Designing a minibinder against a ThiS family protein

An arginine on a loop is the most distinctive residue of this site. Around it lie further arginines, a stretch rich in glycine and alanine, and a hydrophobic patch. The target is a ThiS family protein from unclassified Actinomycetota, possibly a single domain of it, and the binder is a helical protein of 94 residues.

Target: MPTSYVRLPAGMAAPGGGREVACHGATVGEVIDEAITVEPRMRARIFREDGRRFAGIFLNGRNINALDGMDTAVSDGDRLSVVPPLSGG

Starting design: DNWTVADQVDILEVIIEQYEKAGKVSPKVLKELQATLNEIEELLERISAGEVTDKVLEDLLKAAEKGARLFPLFRKNFERIAEATRRLIAEKNQ

Folding the sequences together gives this model.
């Protein structure tokens, strides 16, 4: 099972300090689910109440919308970043 | 946009990673960028913990303005951080 690193939103500290949480999963979706288990505050930053994702997610600097979305496969050492919706509003 | 300071930092960090992977930023500049962003991050952590004082907000503004001055490639991004900080300062002074 690959280990990926999810960068927490700015101002949010990981357990034990720092901005990244080591997460395990085969896909972006699985990795994000584990990150939310570790830091529940991330759920509201990523998903609407109906479960639909509104946040931008970048895998190694690439928007997952240009890949396979939440089903995008991850590899060991991959980095994920969560940002607000980039459409501006 | 009226994104928060934290939102603007998150966006900037992705842009920096994209530039790094494209070879558009040297390791030296990247290290200096990370130091400036760490300063901003630490101030944001204090704000998140409830320390919303004039000093903390002014230090945050100064760090953002320093970033715009020191890193021309990311000037607009740091200026957006500064603008968001000025909105926070204005809201506090109401």
């Amino acid at each position: 099972m690959p280990t990926s690193y999810v960068r927490l939103p700015a101002g949010m500290a990981a357990p034990g300090g720092g901005r990244e949480v080591a997460c395990h999963g085969a896909t972006v979706g699985e990795v994000i689910d584990e990150a939310i288990t570790v830091e529940p505050r991330m759920r509201a930053r990523i998903f609407r109440e109906d479960g639909r994702r509104f946040a931008g997610i970048f895998l190694n600097g690439r928007n997952i919308n240009a890949l396979d979305g939440m089903d995008t496969a991850v590899s060991d050492g991959d980095r994920l970043s969560v940002v607000p919706p980039l459409s501006g509003g | 946009d009226n994104w928060t300071v934290a939102d603007q930092v998150d966006i900037l960090e992705v842009i920096i990673e994209q530039y790094e992977k494209a070879g558009k930023v040297s390791p030296k500049v990247l290290k200096e960028l990370q130091a400036t962003l760490n300063e901003i991050e630490e101030l944001l952590e204090r704000i998140s913990a409830g320390e919303v004082t004039d000093k903390v907000l002014e230090d945050l503004l100064k760090a953002a303005e320093k970033g715009a001055r020191l890193f021309p490639l990311f000037r607009k991004n740091f200026e957006r951080i500064a603008e968001a900080t000025r909105r926070l300062i204005a809201e506090k002074n109401q």

Structures and outcomes alike are computed, so a prediction, not an experiment, settles each comparison. All mutations are in the binder, and each variant is made from and compared with the running best, initially the starting design.

The first variant changes aspartate 10 to tryptophan and glutamate 17 to tyrosine. Asp10 touches the target's Pro9, hydrogen-bonds to its Ala10 backbone and forms a salt bridge with that loop arginine, Arg19. Glu17 rests against the target's Asn60 and Gly61. The result is a large predicted loss, with no reliable placement of the binder. Aromatic rings add bulk and cannot replace a carboxylate's charge, which may explain it.

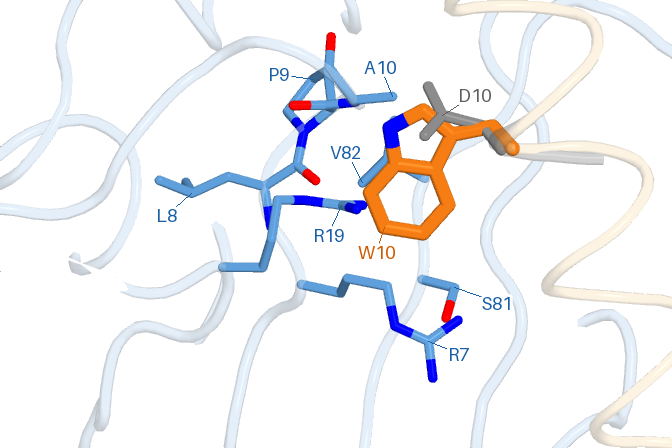
Aspartate 10 to tryptophan, overlaid on the earlier pose near the target's Pro9, Ala10 and Arg19, with the old side chain gray, the new one orange and target residues blue. These views use one predicted model apiece and draw its polar contacts as dashes; the description keeps to bonds found in a majority of the models.

Next come aspartate 10 to glutamine and glutamate 45 to asparagine. Asp10 pairs with the target's Arg19, and Glu45, on the second helix, touches its Gly11. This variant ranks far lower, and its binding mode is uncertain. Amides can still hydrogen-bond, so polarity alone seems insufficient at one or both positions.

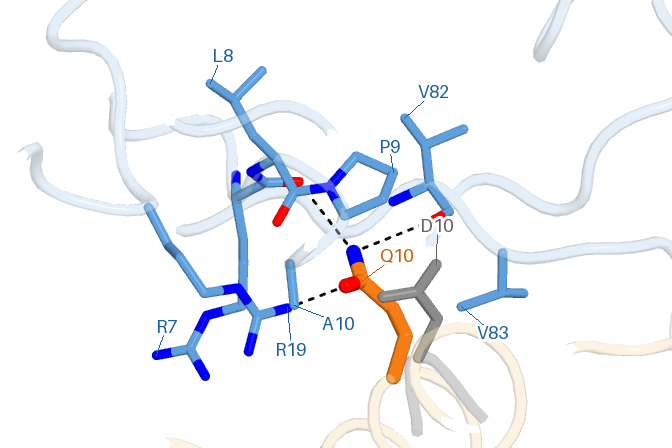
Aspartate 10 to glutamine near the target's Pro9, Ala10 and Arg19.

Another variant takes aspartate 7 to tryptophan and glutamate 45 to aspartate, where the old residues touch the target's Pro84 and Gly11 respectively. The pair is expected to hurt badly. Trp7 meets the target's Arg45 and Pro84, while Asp45 lies along its Ala13 to Pro15 and pairs with Arg19. However, the binder's Asp10 loses Arg19, and its Trp3 leaves Pro84 and Leu86. The new contacts apparently displace more useful ones.

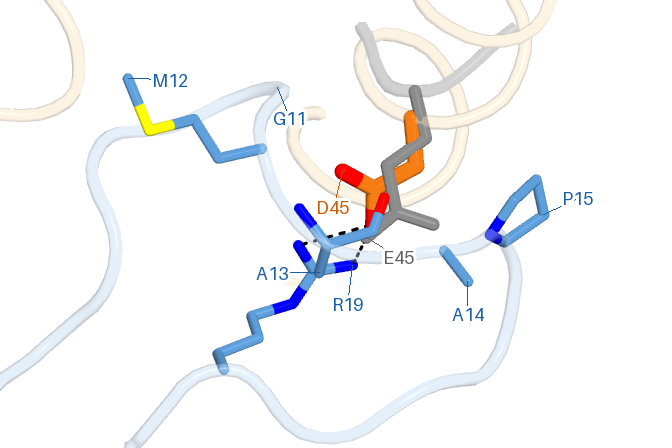
Glutamate 45 to aspartate beside the target's Ala13, Pro15 and Arg19.

Valine 9 to leucine is combined with valine 14 to threonine. Val9 touches the target's Ala10, and Val14 sits against its Phe58. The combination is predicted to be strongly deleterious and yields no dependable complex. Threonine has valine's shape, but its hydroxyl may be poorly satisfied against an aromatic ring.

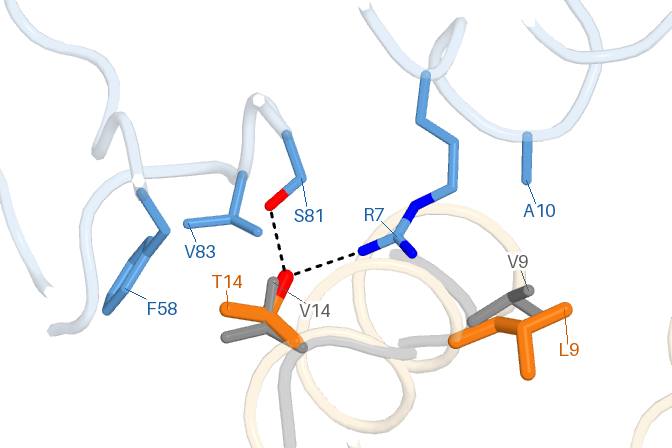
Valine 14 to threonine and valine 9 to leucine, with the target's Phe58 and Ala10.

The next variant carries tryptophan 3 to leucine, glutamate 13 to isoleucine, glutamate 41 to methionine and leucine 44 to methionine. On the target, Trp3 covers Pro84 and Leu86, Glu13 pairs with Arg7 and Arg19, Glu41 engages Ala10, Gly11 and Arg19, and Leu44 grazes Ala10 and Gly11. A large loss is predicted, leaving the binder's position unresolved. Giving up both charge pairing and a broad ring could account for it.

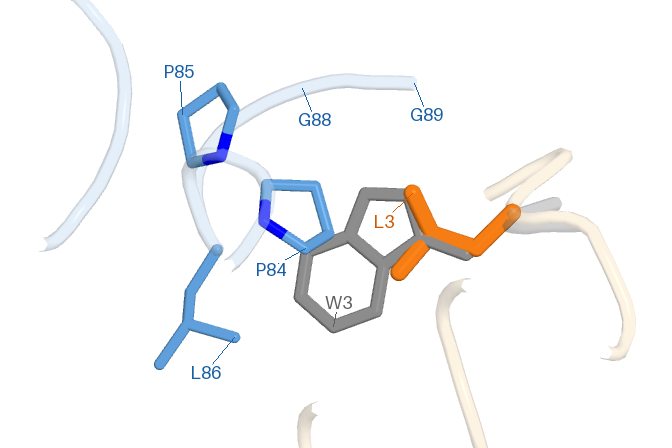
Tryptophan 3 to leucine beside the target's Pro84 and Leu86.

Aspartate 10 to phenylalanine comes with glutamate 41 to tryptophan. Both old residues form salt bridges with the target's Arg19. The design ranks much lower, and no trustworthy arrangement emerges. Large neutral rings presumably crowd a loop previously met by carboxylates.

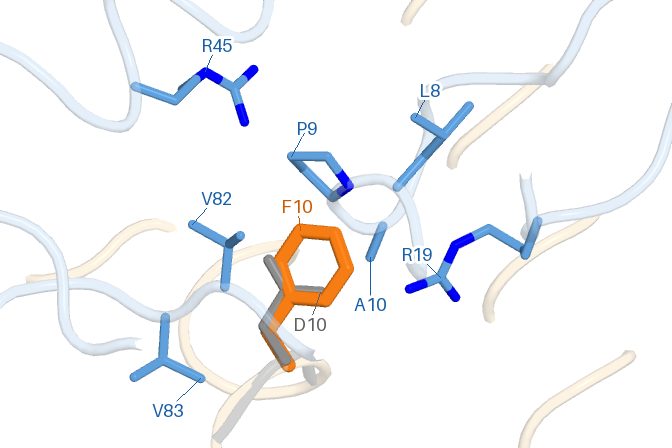
Aspartate 10 to phenylalanine, overlaid on the earlier pose near the target's Ala10, Arg19 and Arg45.

Now consider alanine 6 to glutamate with glutamate 41 to alanine. Ala6 touches the target's Ala10, as does Glu41, which also bonds to the Gly11 backbone and pairs with Arg19. This is a predicted gain, and the variant becomes the running best. Glu6 still touches Ala10, Ala41 only brushes Arg19, and the binder's Ser48 loses its hydrogen bond to Gly11. Glu41's salt bridge is evidently dispensable. Perhaps its removal eases crowding among the acids around Arg19, but neither mutation is tested alone.

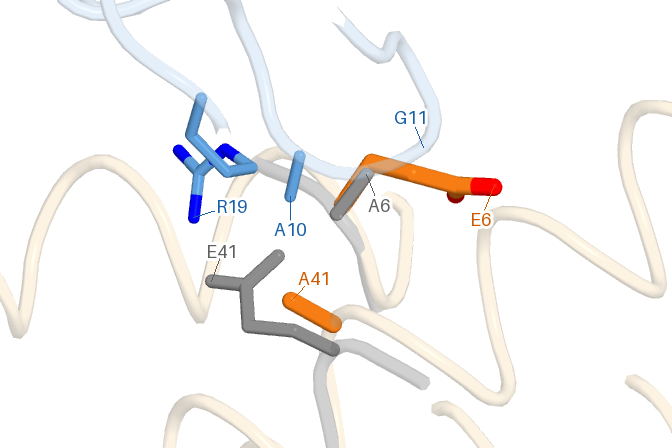
Glutamate 41 to alanine and alanine 6 to glutamate, with the target's Ala10, Gly11 and Arg19.

With Glu6 and Ala41 carried forward, a variant changes lysine 21 to proline and serine 48 to glutamate. Lys21 touches the target's Asn60, while Ser48 only skims its Gly11 and Arg41. These mutations are predicted to be very damaging. Glu48 touches Gly11 and pairs with Arg41, but Pro21 makes no lasting contact, and the binder's Glu17 swings from Asn60 and Gly61 to Arg7. Proline may distort the end of the first helix.

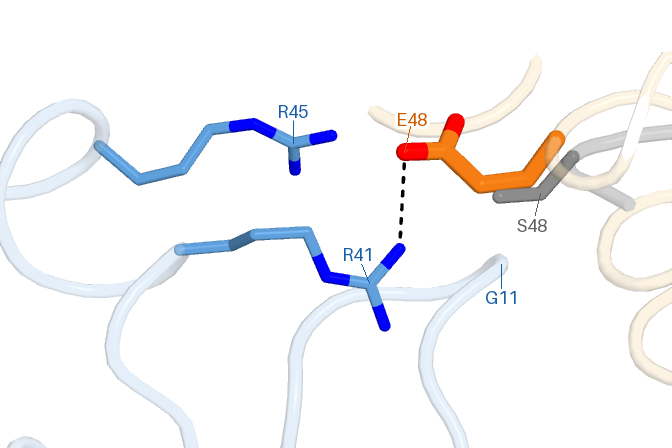
Serine 48 to glutamate near the target's Gly11, Arg41 and Arg45.

Glutamate 6 to aspartate, aspartate 10 to leucine, isoleucine 11 to phenylalanine and glutamate 17 to aspartate are made together. On the target, Glu6 touches Ala10, Asp10 now pairs with Arg45 as well as Arg19, Ile11 meets Pro84 and Leu86, and Glu17 meets Asn60 and Gly61. The predicted loss is large, and the docking is doubtful. Leucine matches aspartate's branching without its charge, a plausible cause among several.

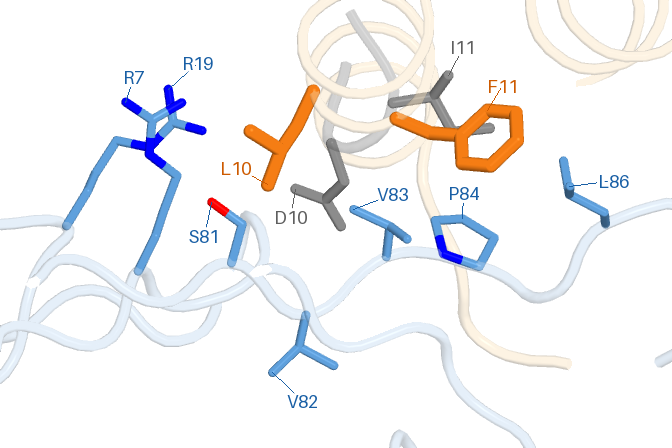
Aspartate 10 to leucine and isoleucine 11 to phenylalanine, with the target's Arg19, Pro84 and Leu86.

Glutamate 6 to methionine accompanies glutamate 17 to histidine, replacing residues that touch the target's Ala10 and its Asn60 and Gly61, respectively. The variant ranks far lower, without a credible bound structure. Less negative charge may suit this arginine-rich surface poorly, although the old contacts offer no clear explanation.

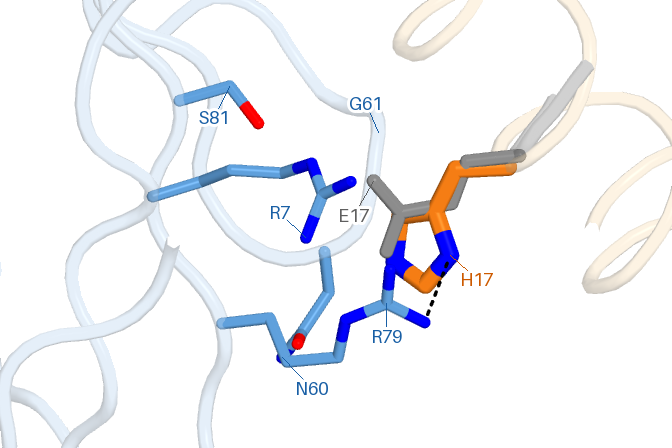
Glutamate 17 to histidine near the target's Arg7, Asn60 and Gly61.

Another set is isoleucine 11 to arginine, valine 14 to phenylalanine, leucine 70 to lysine and alanine 90 to glutamate. Ile11 touches the target's Pro84 and Leu86, Val14 touches its Phe58 and Val83, and the others make no regular contact. This is expected to hurt greatly, and the binder finds no settled position. Charge and bulk probably fit the hydrophobic patch poorly, though the other mutations could disturb the fold.

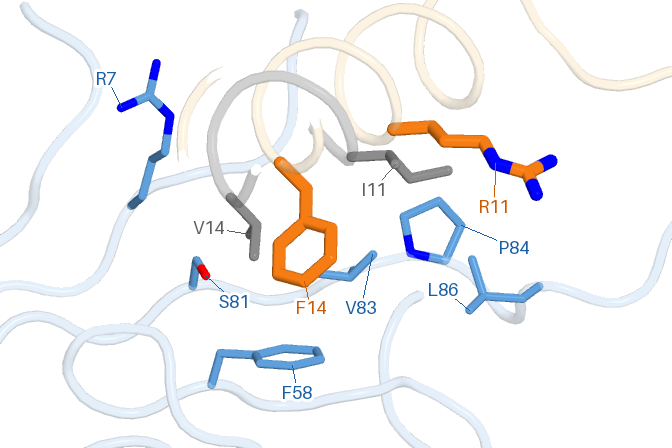
Valine 14 to phenylalanine and isoleucine 11 to arginine, with the target's Phe58, Val83, Pro84 and Leu86.

Isoleucine 11 to alanine is paired with lysine 21 to arginine. Ile11 lies against the target's Pro84 and Leu86, and Lys21 against its Asn60. The prediction is strongly deleterious. Ala11 touches Val83 and Pro84, and Arg21 bonds to the Asn60 backbone, but the binder shifts and its Asp10 loses the target's Pro9 and Ala10. Shrinking position 11 may let the helix slip out of register.

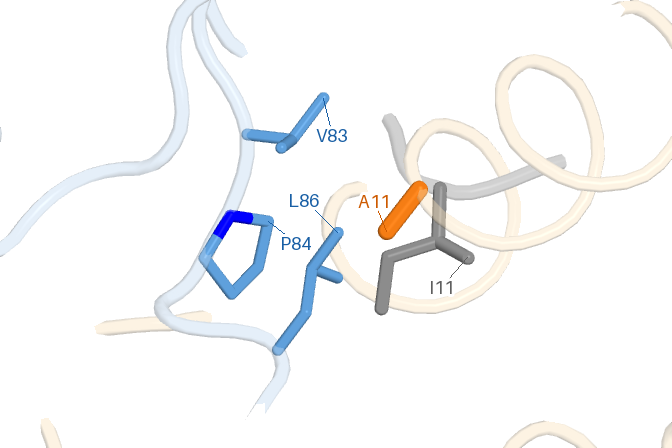
Isoleucine 11 to alanine beside the target's Val83, Pro84 and Leu86.

Next are glutamate 6 to valine and valine 14 to threonine. Glu6 touches the target's Ala10, and Val14 its Phe58 and Val83. A large predicted loss follows, with the geometry in doubt. Thr14 has now fared badly with different partners, which suggests that this spot prefers a nonpolar side chain.

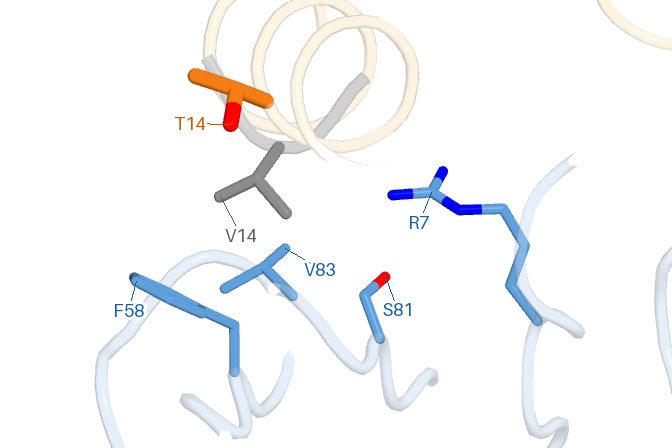
Valine 14 to threonine, overlaid on the earlier pose near the target's Phe58 and Val83.

One variant combines glutamate 6 to aspartate, aspartate 10 to glutamine, glutamate 17 to glutamine and glutamine 18 to glutamate. On the target, Glu6 meets Ala10, Asp10 pairs with Arg19 and Arg45, Glu17 touches Asn60 and Gly61, and Gln18 bonds to the Gly61 backbone. These mild-looking swaps are predicted to be highly damaging, and no clear complex forms. Likely reasons include Gln10's missing charge and Glu18's inability to donate a side-chain hydrogen bond.

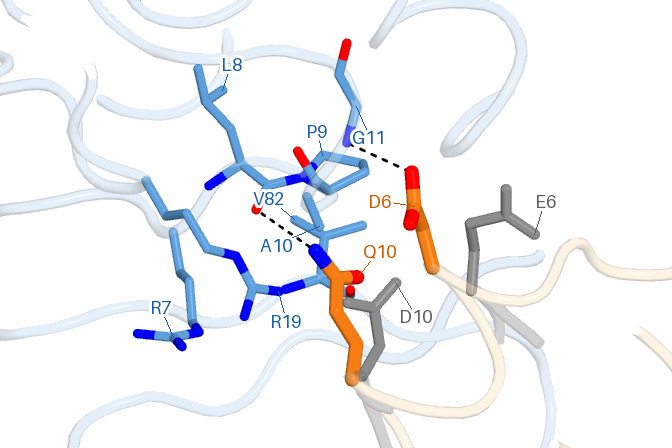
Aspartate 10 to glutamine and glutamate 6 to aspartate, with the target's Pro9, Ala10 and Arg19.

Aspartate 10 to valine comes with glutamate 13 to glutamine. Both acids pair with the target's Arg19, Asp10 also reaching its Arg45 and Glu13 its Arg7. The design ranks much lower and cannot be placed reliably. The arginines are presumably left without their main counter-charges.

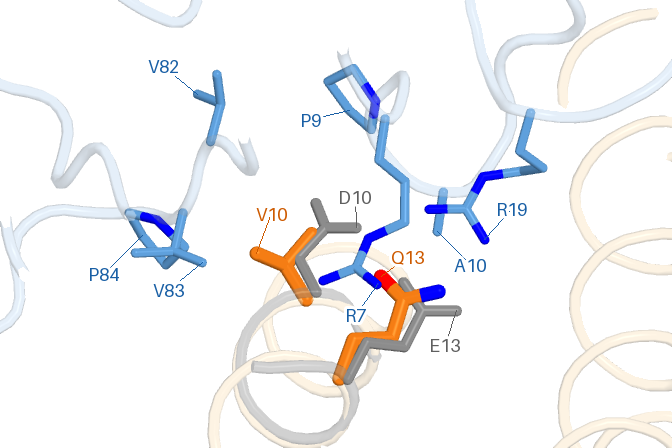
Aspartate 10 to valine and glutamate 13 to glutamine, overlaid on the earlier pose near the target's Arg7 and Arg19.

Now take aspartate 1 to serine, glutamate 6 to glycine, lysine 21 to asparagine and leucine 44 to tyrosine. Asp1 has no regular target contact, Glu6 touches the target's Ala10, Lys21 touches its Asn60, and Leu44 grazes its Ala10 and Gly11. The set is predicted to be advantageous and becomes the running best. Ser1 stays free, Gly6 only skims Ala10, Asn21 bonds to the Asn60 backbone, and Tyr44 lies against Ala10 and Gly11. The binder's Glu42 gains a hydrogen bond to the Gly16 backbone, and its Glu45 gains bonds at Gly11 and Ala13. A closer fit of the second helix may explain the gain, though no single mutation can take credit.

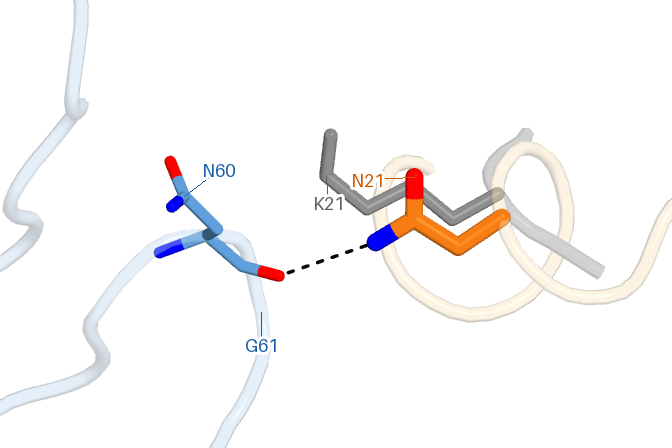
Lysine 21 to asparagine beside the target's Asn60 and Gly61.

On this background come aspartate 10 to proline, glutamate 17 to glutamine, glutamine 18 to histidine and serine 48 to proline. Asp10 holds the target's Ala10 backbone, Arg19 and Arg45, Glu17 and Gln18 meet its Asn60–Gly61 turn, and Ser48 touches its Gly11. The predicted loss is severe, with no convincing placement. Proline cannot donate a backbone hydrogen bond, so both contacting helices may be disrupted.

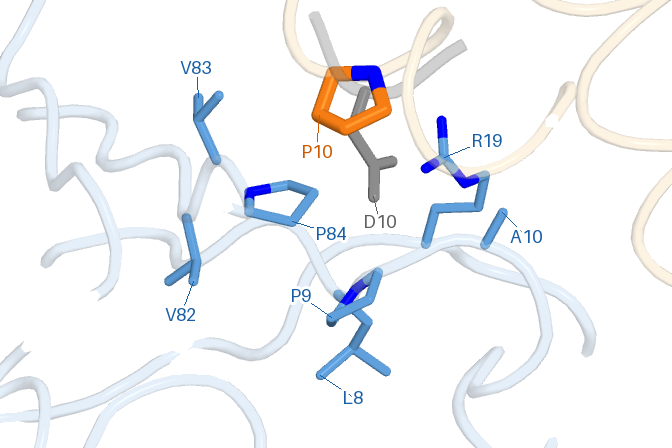
Aspartate 10 to proline near the target's Pro9, Ala10 and Arg19.

Aspartate 10 to proline also appears with glutamate 17 to lysine. As before, Asp10 pairs with the target's Arg19 and Arg45, and Glu17 touches its Asn60 and Gly61. This pair ranks far lower, and how it would bind is unclear. Besides the likely helix kink, lysine brings positive charge toward an already positive face.

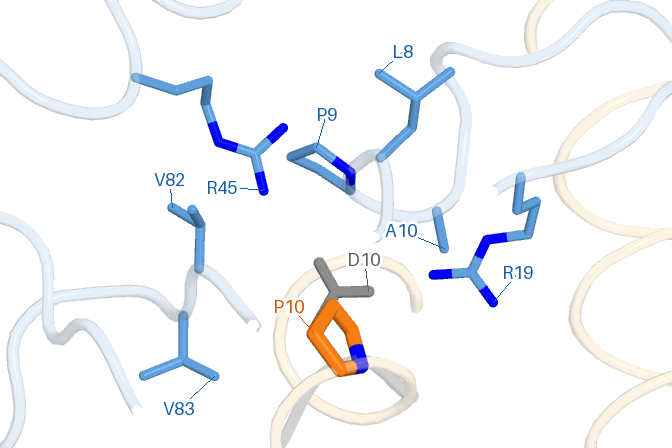
Aspartate 10 to proline, overlaid on the earlier pose near the target's Ala10, Arg19 and Arg45.

Tryptophan 3 to isoleucine, aspartate 7 to methionine, glutamate 13 to glutamine and glutamate 45 to tyrosine form another variant. On the target, Trp3 covers Pro84 and Leu86, Asp7 pairs with Arg45, Glu13 pairs with Arg7 and Arg19, and Glu45 bonds to the backbone from Gly11 to Ala13. The changes are expected to hurt substantially. Ile3 loses contact, Met7 retains only Pro84, Gln13 touches Arg7 and hydrogen-bonds to Arg19, and Tyr45 lies along the loop without the backbone bonds. The binder's Asp10 also loses Arg45. Looser contacts seem to replace specific pairings.

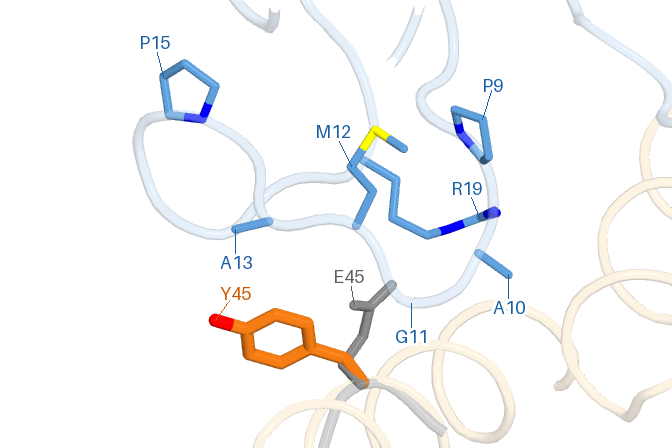
Glutamate 45 to tyrosine beside the target's Gly11, Met12 and Ala13.

The overall best design differs from the start by Ser1, Gly6, Asn21, Ala41 and Tyr44. It ranks far higher than the starting design, and its interface is predicted with confidence.

Final design: SNWTVGDQVDILEVIIEQYENAGKVSPKVLKELQATLNEIAELYERISAGEVTDKVLEDLLKAAEKGARLFPLFRKNFERIAEATRRLIAEKNQ

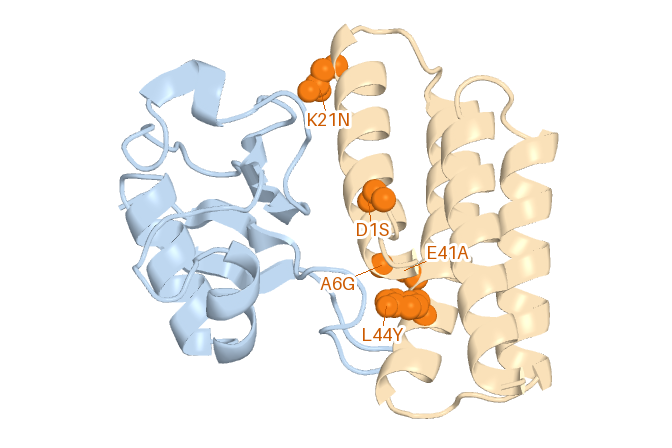
The whole final complex, with the target pale blue, the binder pale orange and the side chains that differ from the start as orange spheres.

Because mutations always come in groups, the preferences at each position are inferences. The predictions favor acids facing the target's arginines: binder Asp7 toward Arg45, Glu13 toward Arg7 and Arg19, and Asp10 toward Arg19, Arg45 and the Ala10 backbone. Every variant that replaces Asp10 ranks far lower. Alongside these, they favor a broad ring at binder position 3 over the target's Pro84 and Leu86, and medium aliphatic residues at 11 and 14 against its Val83, Pro84 and Phe58.

At the edges, the predictions favor polar side chains that meet exposed backbone, with binder Glu17, Gln18 and Asn21 at the target's Asn60 and Gly61, and binder Glu42 and Glu45 along its loop from Gly11 to Gly16. The best design also lays Tyr44 against that loop, with a small residue at 41. The predictions argue against prolines in the contacting helices, neutralizing the acids at 7, 10 and 13, putting polar or bulky groups at 11 and 14, and adding a salt bridge at the cost of established contacts.